# Swapping residues in a nanobody against a Pantoea cupin protein

The target was a cupin domain-containing protein from unclassified Pantoea.

Target sequence: MANAELIPNKGSDKIEHKLVLQSGAAWNKQSYEAYLQGKPLISVMRMSLPPVTELPWHTHAIPNTAYVLSGQLTIENKNTGVTYRAKAGEAINETVNSAHRGYTSELGAELVFFTQELKVRSFQNLCLERNLNIRP

Starting nanobody, numbered sequentially along the chain: EVQLVESGGGLVQAGGSLRLFCAASGFTVSRYDMAWLRQAPGKRREWVALIDTGGRTYYADSVKDRFTISRDNAKNTVSLQMNSLKPEDTAIYFCARIGYYEYDLWGQGTQVTVSS

This is the structural model for those sequences.
């Protein structure tokens, strides 16, 4: 890790780019309604998921995007049972206001995860709730 | 400090009903997805029900139409009403808070035993 930035990119003699994901909808074509309103807080989280791991069923109101660095990630919708599998080099937009979960095969997965909704807010909200009787 | 405490477990005959309670302190339950899970002897812990911040509810297929998760914001509690109980519902039931794609807070659990 420490010296990755010191290693020249030997595989390119020009600027190259590839559009990995551009969408106003979740992986299952559920359209997102609008841009977020409120004070922005953007979080980027790196996640390492072991082989044969199931994450909790959960929901969120804000679109979240995962990029798969290695392995495979499958996303499942609770109500429909429909799944989508993302492999290394792919990105996936999660559904909103609908229970879903991710799980991995024997390959596991390493992800970069992008969110604008506050699971970090969960930590901040926890601190505020612990001080509910603290006056302004 | 942040804490979940379950209560309401006990022994009940098949076909009976039981209501579990999960009291939260140190945070507001309505700001998190909250779940019930259970663990039967010799088995892995399994998800049972979820209530999200908007009040939508979701259930494992094995308990759908028999169990109801609900939230009381005034009392800062989450409840699980269990009807038409079966011996296979025998387990320790846990209340959990969902954080960054993981259960980040657990109660100690409450035993439910359903006799045939």
């Amino acid at each position: 890790m420490a010296n990755a930035e010191l290693i020249p990119n030997k595989g390119s003699d020009k600027i190259e780019h590839k559009l990995v994901l551009q969408s106003g909808a979740a992986w299952n074509k559920q359209s997102y309604e609008a841009y977020l309103q409120g004070k922005p807080l953007i979080s980027v989280m790196r996640m390492s998921l072991p082989p044969v791991t199931e994450l909790p069923w959960h929901t969120h109101a804000i679109p979240n995007t995962a990029y798969v660095l290695s392995g495979q990630l499958t996303i499942e919708n609770k109500n429909t049972g429909v799944t989508y599998r993302a492999k290394a080099g792919e990105a996936i937009n999660e559904t909103v206001n609908s229970a879903h979960r991710g799980y991995t095969s024997e390959l596991g997965a390493e992800l970069v995860f992008f969110t604008q909704e506050l699971k970090v807010r969960s930590f901040q909200n926890l601190c505020l709730e612990r001080n509910l009787n603290i006056r302004p | 400090e942040v804490q979940l405490v379950e209560s309401g477990g006990g022994l009940v005959q098949a076909g009976g009903s039981l209501r579990l309670f999960c009291a939260a302190s140190g945070f507001t339950v309505s700001r998190y997805d909250m779940a019930w899970l259970r663990q039967a002897p010799g088995k892995r812990r399994e998800w049972v029900a979820l209530i999200d911040t908007g009040g939508r509810t979701y259930y494992a297929d094995s308990v759908k139409d028999r169990f109801t998760i609900s939230r009381d914001n005034a009392k800062n509690t989450v409840s699980l009403q269990m009807n038409s109980l079966k011996p296979e519902d025998t387990a320790i039931y846990f209340c959990a808070r969902i954080g960054y794609y993981e259960y980040d807070l657990w109660g100690q659990g409450t035993q439910v035993t359903v006799s045939s």

All structures and binding effects here were predicted from computer-generated interfaces, and none was measured.

Round 1. Under two binder swaps, D to E at position 52 and Y to N at position 58, predicted affinity moved sharply downward from the starting design. Both sites lay in CDR2, where D52 had rested against target T59 and Y58 against target T59, N79 and A99. The variant could not be placed reliably on the target. Losing the broad ring or lengthening the acid may have spoiled the fit around target T59, and the starting design remained the running best.

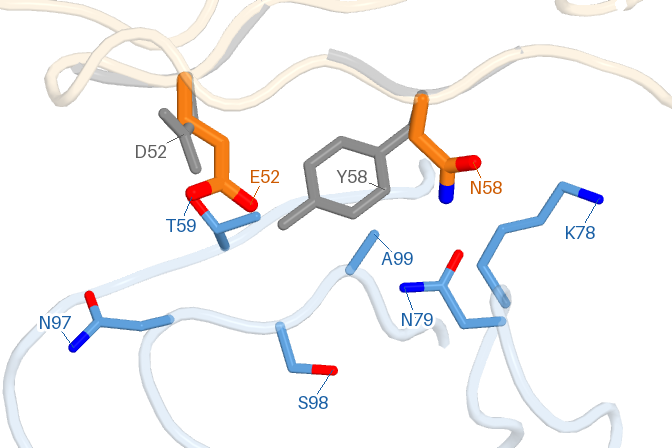
D to E at position 52 and Y to N at position 58, overlaid on the earlier pose near target T59, N79 and A99, with old side chains gray, new ones orange and target residues blue. These views use one predicted model apiece and draw its polar contacts as dashes; the text follows the consensus of the predictions, so the two can differ.

Round 2. For Y to V at position 58 and Y to E at position 100, the computed call was that binding was far down. Binder Y58 had covered target loop residues, while Y100 in CDR3 had leaned on M45 in a target strand. No dependable complex emerged, and both swaps were dropped. Valine may have lacked the ring's reach, and a charged glutamate was plausibly a poor partner for methionine.

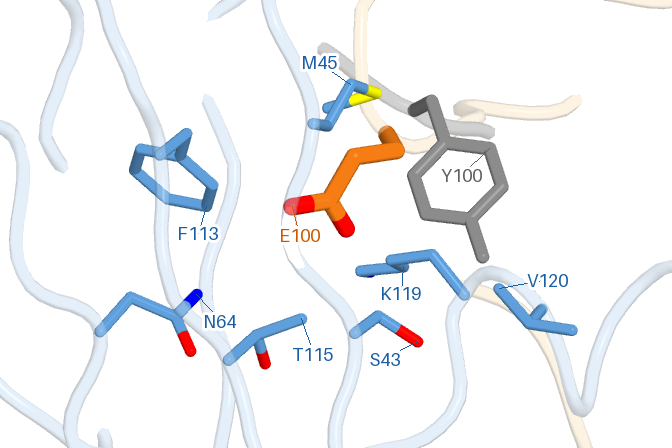
Y to E at position 100, overlaid on the earlier pose near target S43, M45 and F113.

Round 3. Our model suggested that T to V at position 53 with Y to P at position 101 severely hindered recognition of the target. Binder T53 had no lasting contact, but Y101 had nestled among target M45, M47, H58, E94 and F113 and hydrogen-bonded to N64 and E94. Proline offers neither an aromatic face nor a hydroxyl, and it constrains the backbone. That made it the likelier reason this discarded variant found no clear orientation.

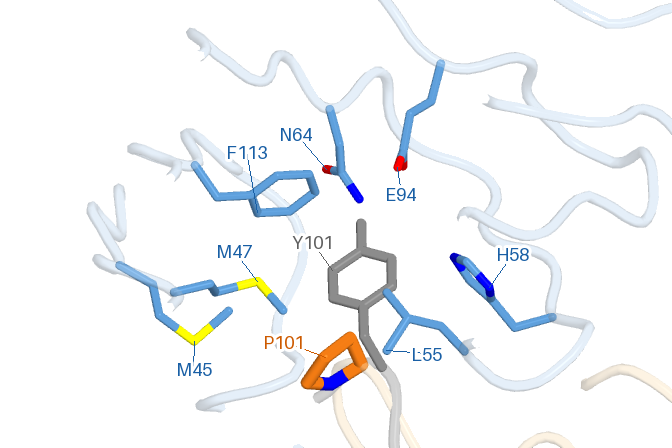
Y to P at position 101, overlaid on the earlier pose among target M47, H58, N64, E94 and F113.

Round 4. With Y to N at position 32 and Y to R at position 58, modelled affinity fell steeply. Binder Y32 in CDR1 had only grazed target N125, whereas Y58 had lain across target T59, N79 and A99. The new contacts were too uncertain to read, but flexible, charged arginine may have been a poor substitute for a flat ring. Neither swap was kept.

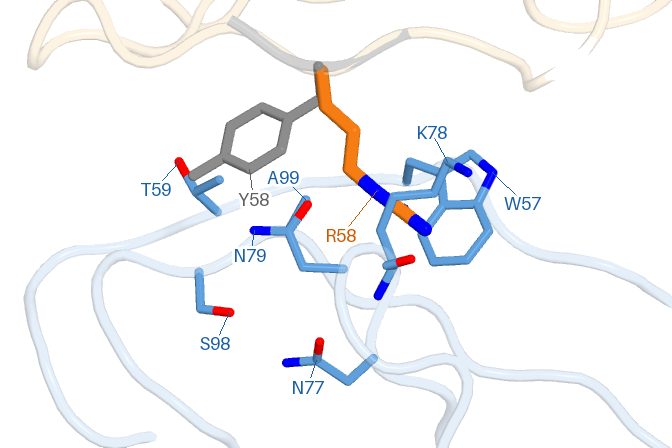
Y to R at position 58, overlaid on the earlier pose near target T59, K78, N79 and A99.

Round 5. The prediction for F to R at position 27 and R to Q at position 56 was that binding was down by a wide margin. Binder F27 had no regular target partner, while R56 in CDR2 had touched and hydrogen-bonded to target N97. Glutamine can also hydrogen-bond, but is shorter and uncharged. Arginine at position 27 might separately have disturbed CDR1, and the variant was set aside with its placement unresolved.

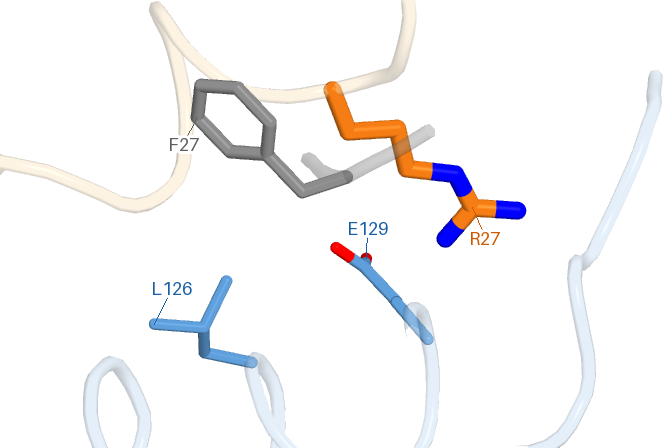
F to R at position 27, shown with target L126 and E129.

Round 6. The model indicated that G to Y at position 26 with L to Y at position 50 greatly hindered recognition. Binder G26 had made no consistent contact, and L50 in CDR2 had sat against target H58. The variant gave no trustworthy complex and was dropped. Tyrosine may have crowded the space leucine filled, or CDR1 may have needed the backbone freedom of glycine.

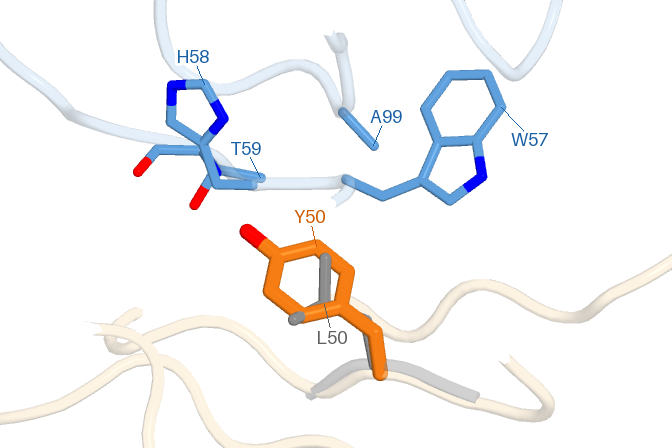
L to Y at position 50, overlaid on the earlier pose beside target W57, H58 and T59.

Round 7. Under L to P at position 50 and Y to K at position 100, expected affinity moved far downward. The swaps removed the binder side chains that had met target H58 and M45, respectively, and left the binding arrangement uncertain. Proline could have distorted the start of CDR2, while lysine brought a charge toward a nonpolar partner. The running best was unchanged.

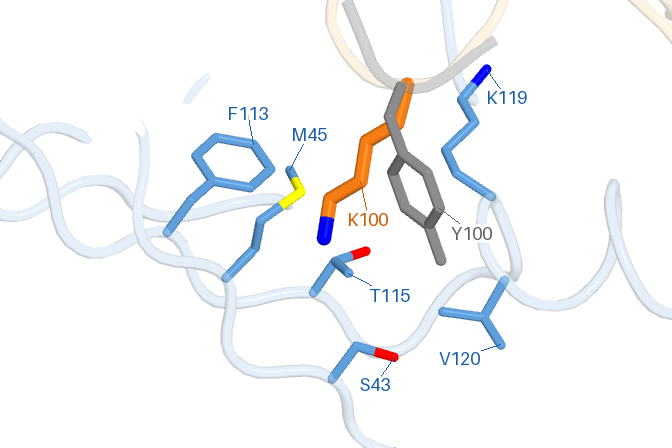
Y to K at position 100, overlaid on the earlier pose near target M45, F113 and T115.

Round 8. For T to I at position 28 and Y to G at position 103, the call was that predicted binding was heavily down. Binder T28 had no stable contact, but Y103 in CDR3 had rested on target P56. Aromatic rings pair well with proline, and glycine leaves no side chain to do so. This may explain why the variant, which was discarded, could not be positioned convincingly.

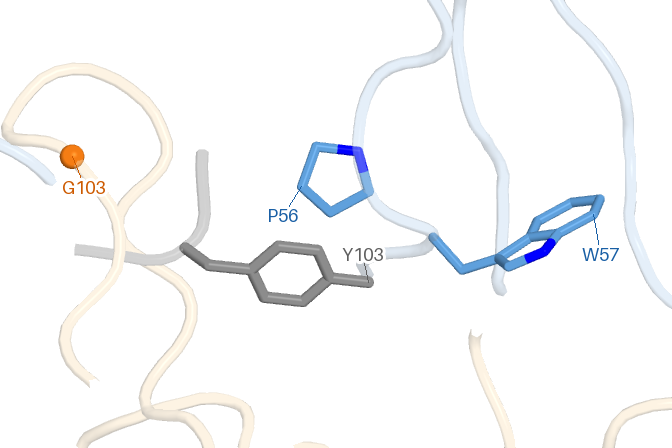
Y to G at position 103, overlaid on the earlier pose beside target P56 and W57.

Round 9. Our model suggested that D to H at position 52 with Y to W at position 100 strongly impaired recognition. Binder D52 had met target T59 and binder Y100 had met target M45, but their replacements could not be located with confidence. Both were larger, so crowding was a possible cause. Keeping position 100 aromatic was not enough in this pair, and neither swap went forward.

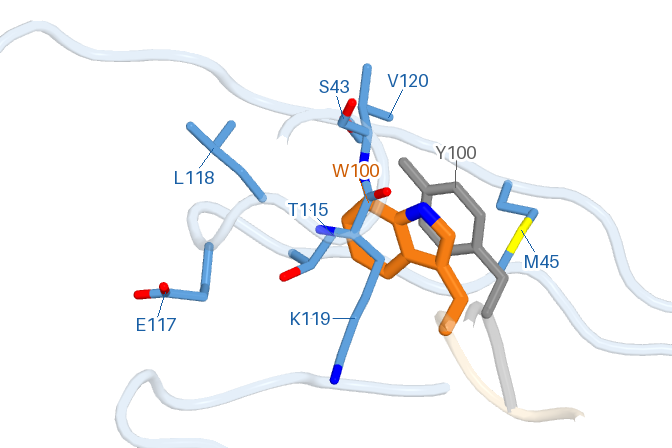
Y to W at position 100, overlaid on the earlier pose near target M45, T115 and V120.

Round 10. With F to R at position 27 and Y to R at position 101, computed affinity dropped a long way. Binder F27 had not engaged the target steadily, whereas Y101 had combined nonpolar packing with hydrogen bonds to target N64 and E94. Arginine could in principle pair with that glutamate, yet no reliable complex formed. It probably suited target M45, M47 and F113 poorly, though position 27 may have contributed. The starting design still stood.

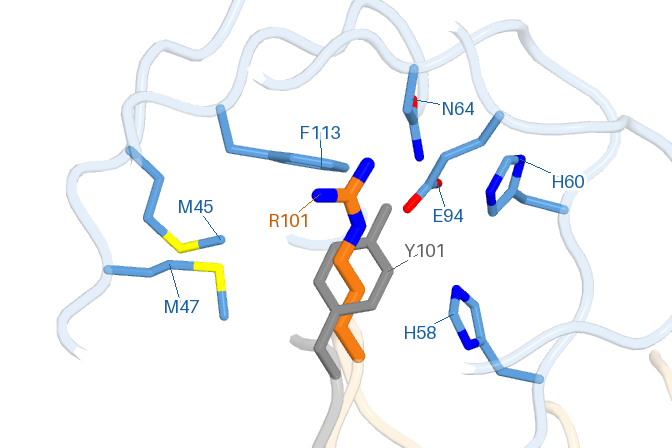
Y to R at position 101, overlaid on the earlier pose among target M45, M47, E94 and F113.

Round 11. The modelled call for F to Y at position 27 and Y to Q at position 32 was that binding was up. Binder position 27 had no persistent target contact before or after, and Q32 gave up the faint touch that Y32 had made with target N125. The contacts did not explain the gain. Both CDR1 swaps entered the new running best.

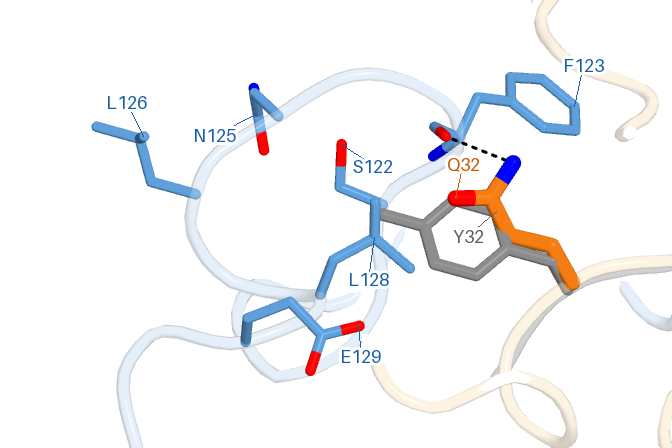
Y to Q at position 32, shown with target N125, L126 and E129.

Round 12. The model suggested that G to D at position 99 with E to V at position 102 enhanced recognition. In CDR3, position 99 still lacked a regular partner, and V102 only brushed target P56, as E102 had. Elsewhere, binder I98 came to rest on target P56, and binder R56 gained a hydrogen bond to the backbone of target N97. The pair may therefore have helped indirectly by adjusting the loop, and both swaps were carried forward.

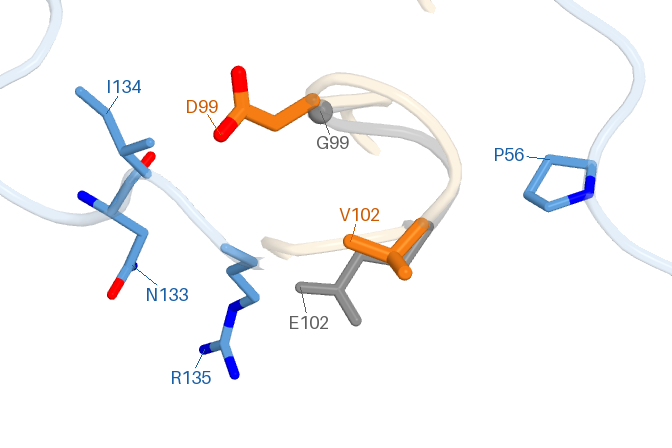
G to D at position 99 and E to V at position 102, shown with target P56, N133 and R135.

Round 13. Under R to N at position 56 and Y to P at position 101, predicted affinity sank far below the running best. Binder R56 had held target N97 through side chain and backbone, and Y101 had lain against target M47, H58 and F113 while bonding to N64 and E94. The variant had no dependable placement and was dropped. Asparagine probably lacked the reach, and proline again removed both ring and hydroxyl of tyrosine.

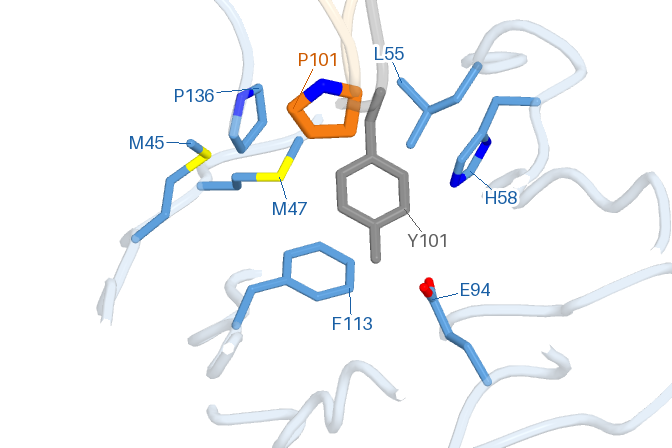
Y to P at position 101, shown with target M47, H58, E94 and F113.

Round 14. For R to K at position 56 and Y to L at position 58, the prediction was that binding was sharply down. Binder K56 lost hold of target N97 despite retaining the charge, and L58 kept only A99 of the tyrosine's target partners T59, K78, N79 and A99. The nanobody shifted, its D33 losing hydrogen bonds to target T59 and its L50 leaving target H58. The original pair, which was retained, seemed to help position its neighbours.

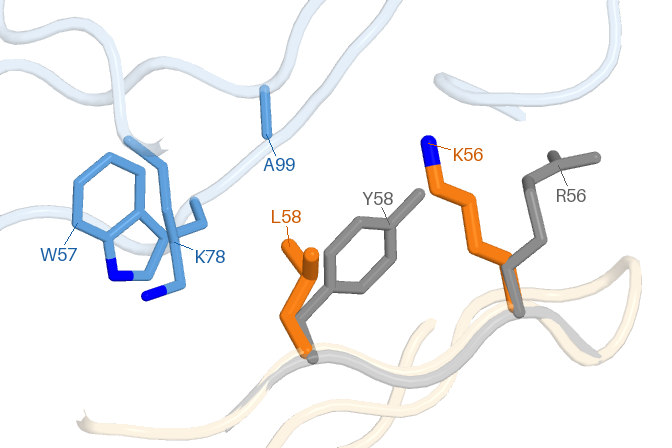
R to K at position 56 and Y to L at position 58 near target W57, K78 and A99, with the old binder overlaid on the new pose.

Round 15. Our model suggested that R to H at position 56 with D to I at position 104 greatly weakened recognition. Binder R56 had bonded to target N97, while D104 in CDR3 had just skimmed target R135. The new arrangement was unclear. Histidine may have been too short, or isoleucine may have removed a useful charge attraction, and neither swap was kept.

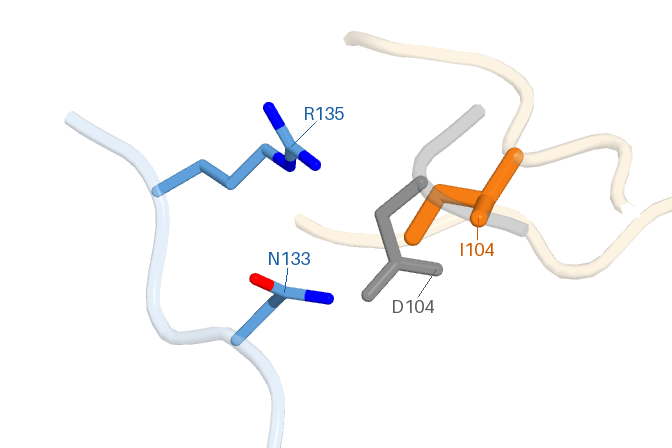
D to I at position 104, overlaid on the earlier pose near target N133 and R135.

Round 16. With Y to G at position 58 and I to S at position 98, expected affinity moved steeply downward. Binder Y58 had spanned target T59, K78, N79 and A99, and I98 had met target P56. Shrinking both stripped packing surface from CDR2 and CDR3 together, a plausible reason that no convincing complex appeared. The running best stayed in place.

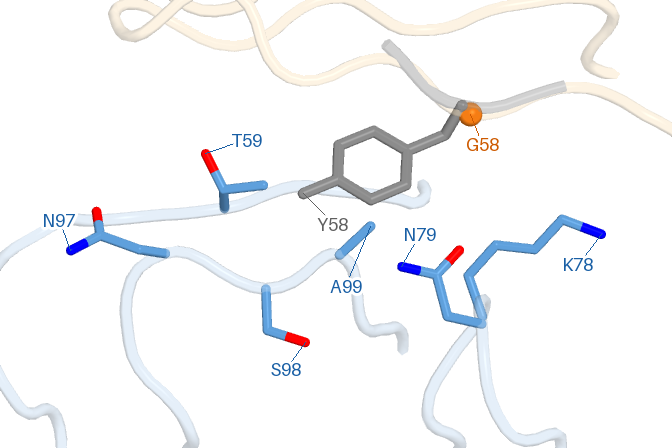
Y to G at position 58, overlaid on the earlier pose near target T59, K78, N79 and A99.

Round 17. The computed call for D to Q at position 33 and Y to L at position 59 was that binding was up. In CDR1, Q33 preserved the hydrogen bonds to the side chain and backbone of target T59 and added packing against target H58 and T59. Binder L59 kept the bond to target K78, which came from the binder's backbone. Binder Y101 also reached target H60, while R56 lost its bond to the backbone of target N97. The longer, neutral glutamine plausibly fitted more closely, though neither swap was tested alone. Both were kept.

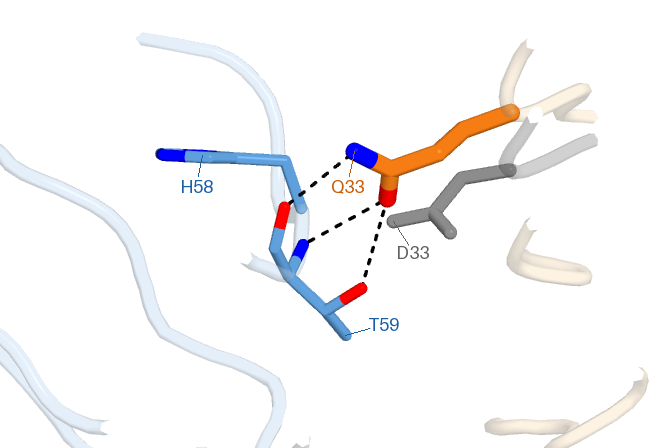
D to Q at position 33, shown with target H58 and T59.

The overall best design carried Y27, Q32, Q33, L59, D99 and V102. It was predicted to bind far better than the start, with a confidently modelled interface.

Final nanobody: EVQLVESGGGLVQAGGSLRLFCAASGYTVSRQQMAWLRQAPGKRREWVALIDTGGRTYLADSVKDRFTISRDNAKNTVSLQMNSLKPEDTAIYFCARIDYYVYDLWGQGTQVTVSS

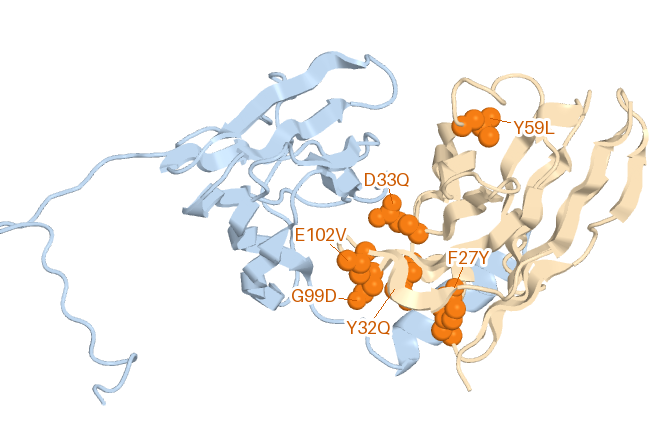
The whole final complex, with the target pale blue, the binder pale orange and side chains that differ from the start as orange spheres.

The predictions favored a binder that surrounded the target loop from P56 to H60. On the binder, that meant hydrogen-bonding Q33 and D52 at target T59, nonpolar W47 and L50 along target W57 and H58, and I98 and aromatic Y103 on target P56. Binder Y101 supplied a ring for target M45, M47 and F113 and a hydroxyl for N64 and E94, with binder Y100 also covering M45. In CDR2, the favored side chains were a long arginine at position 56 for target N97 and a broad tyrosine at position 58. Target K78 took a salt bridge from binder D61 and a backbone bond from binder position 59.

The predictions argued against shrinking or charging the main contact tyrosines, shortening binder R56, enlarging positions 50 and 52, or putting proline at contact sites, although every such warning came from paired swaps. They favored changes at the edge of the interface, and added packing that kept the hydrogen bonds to target T59 intact.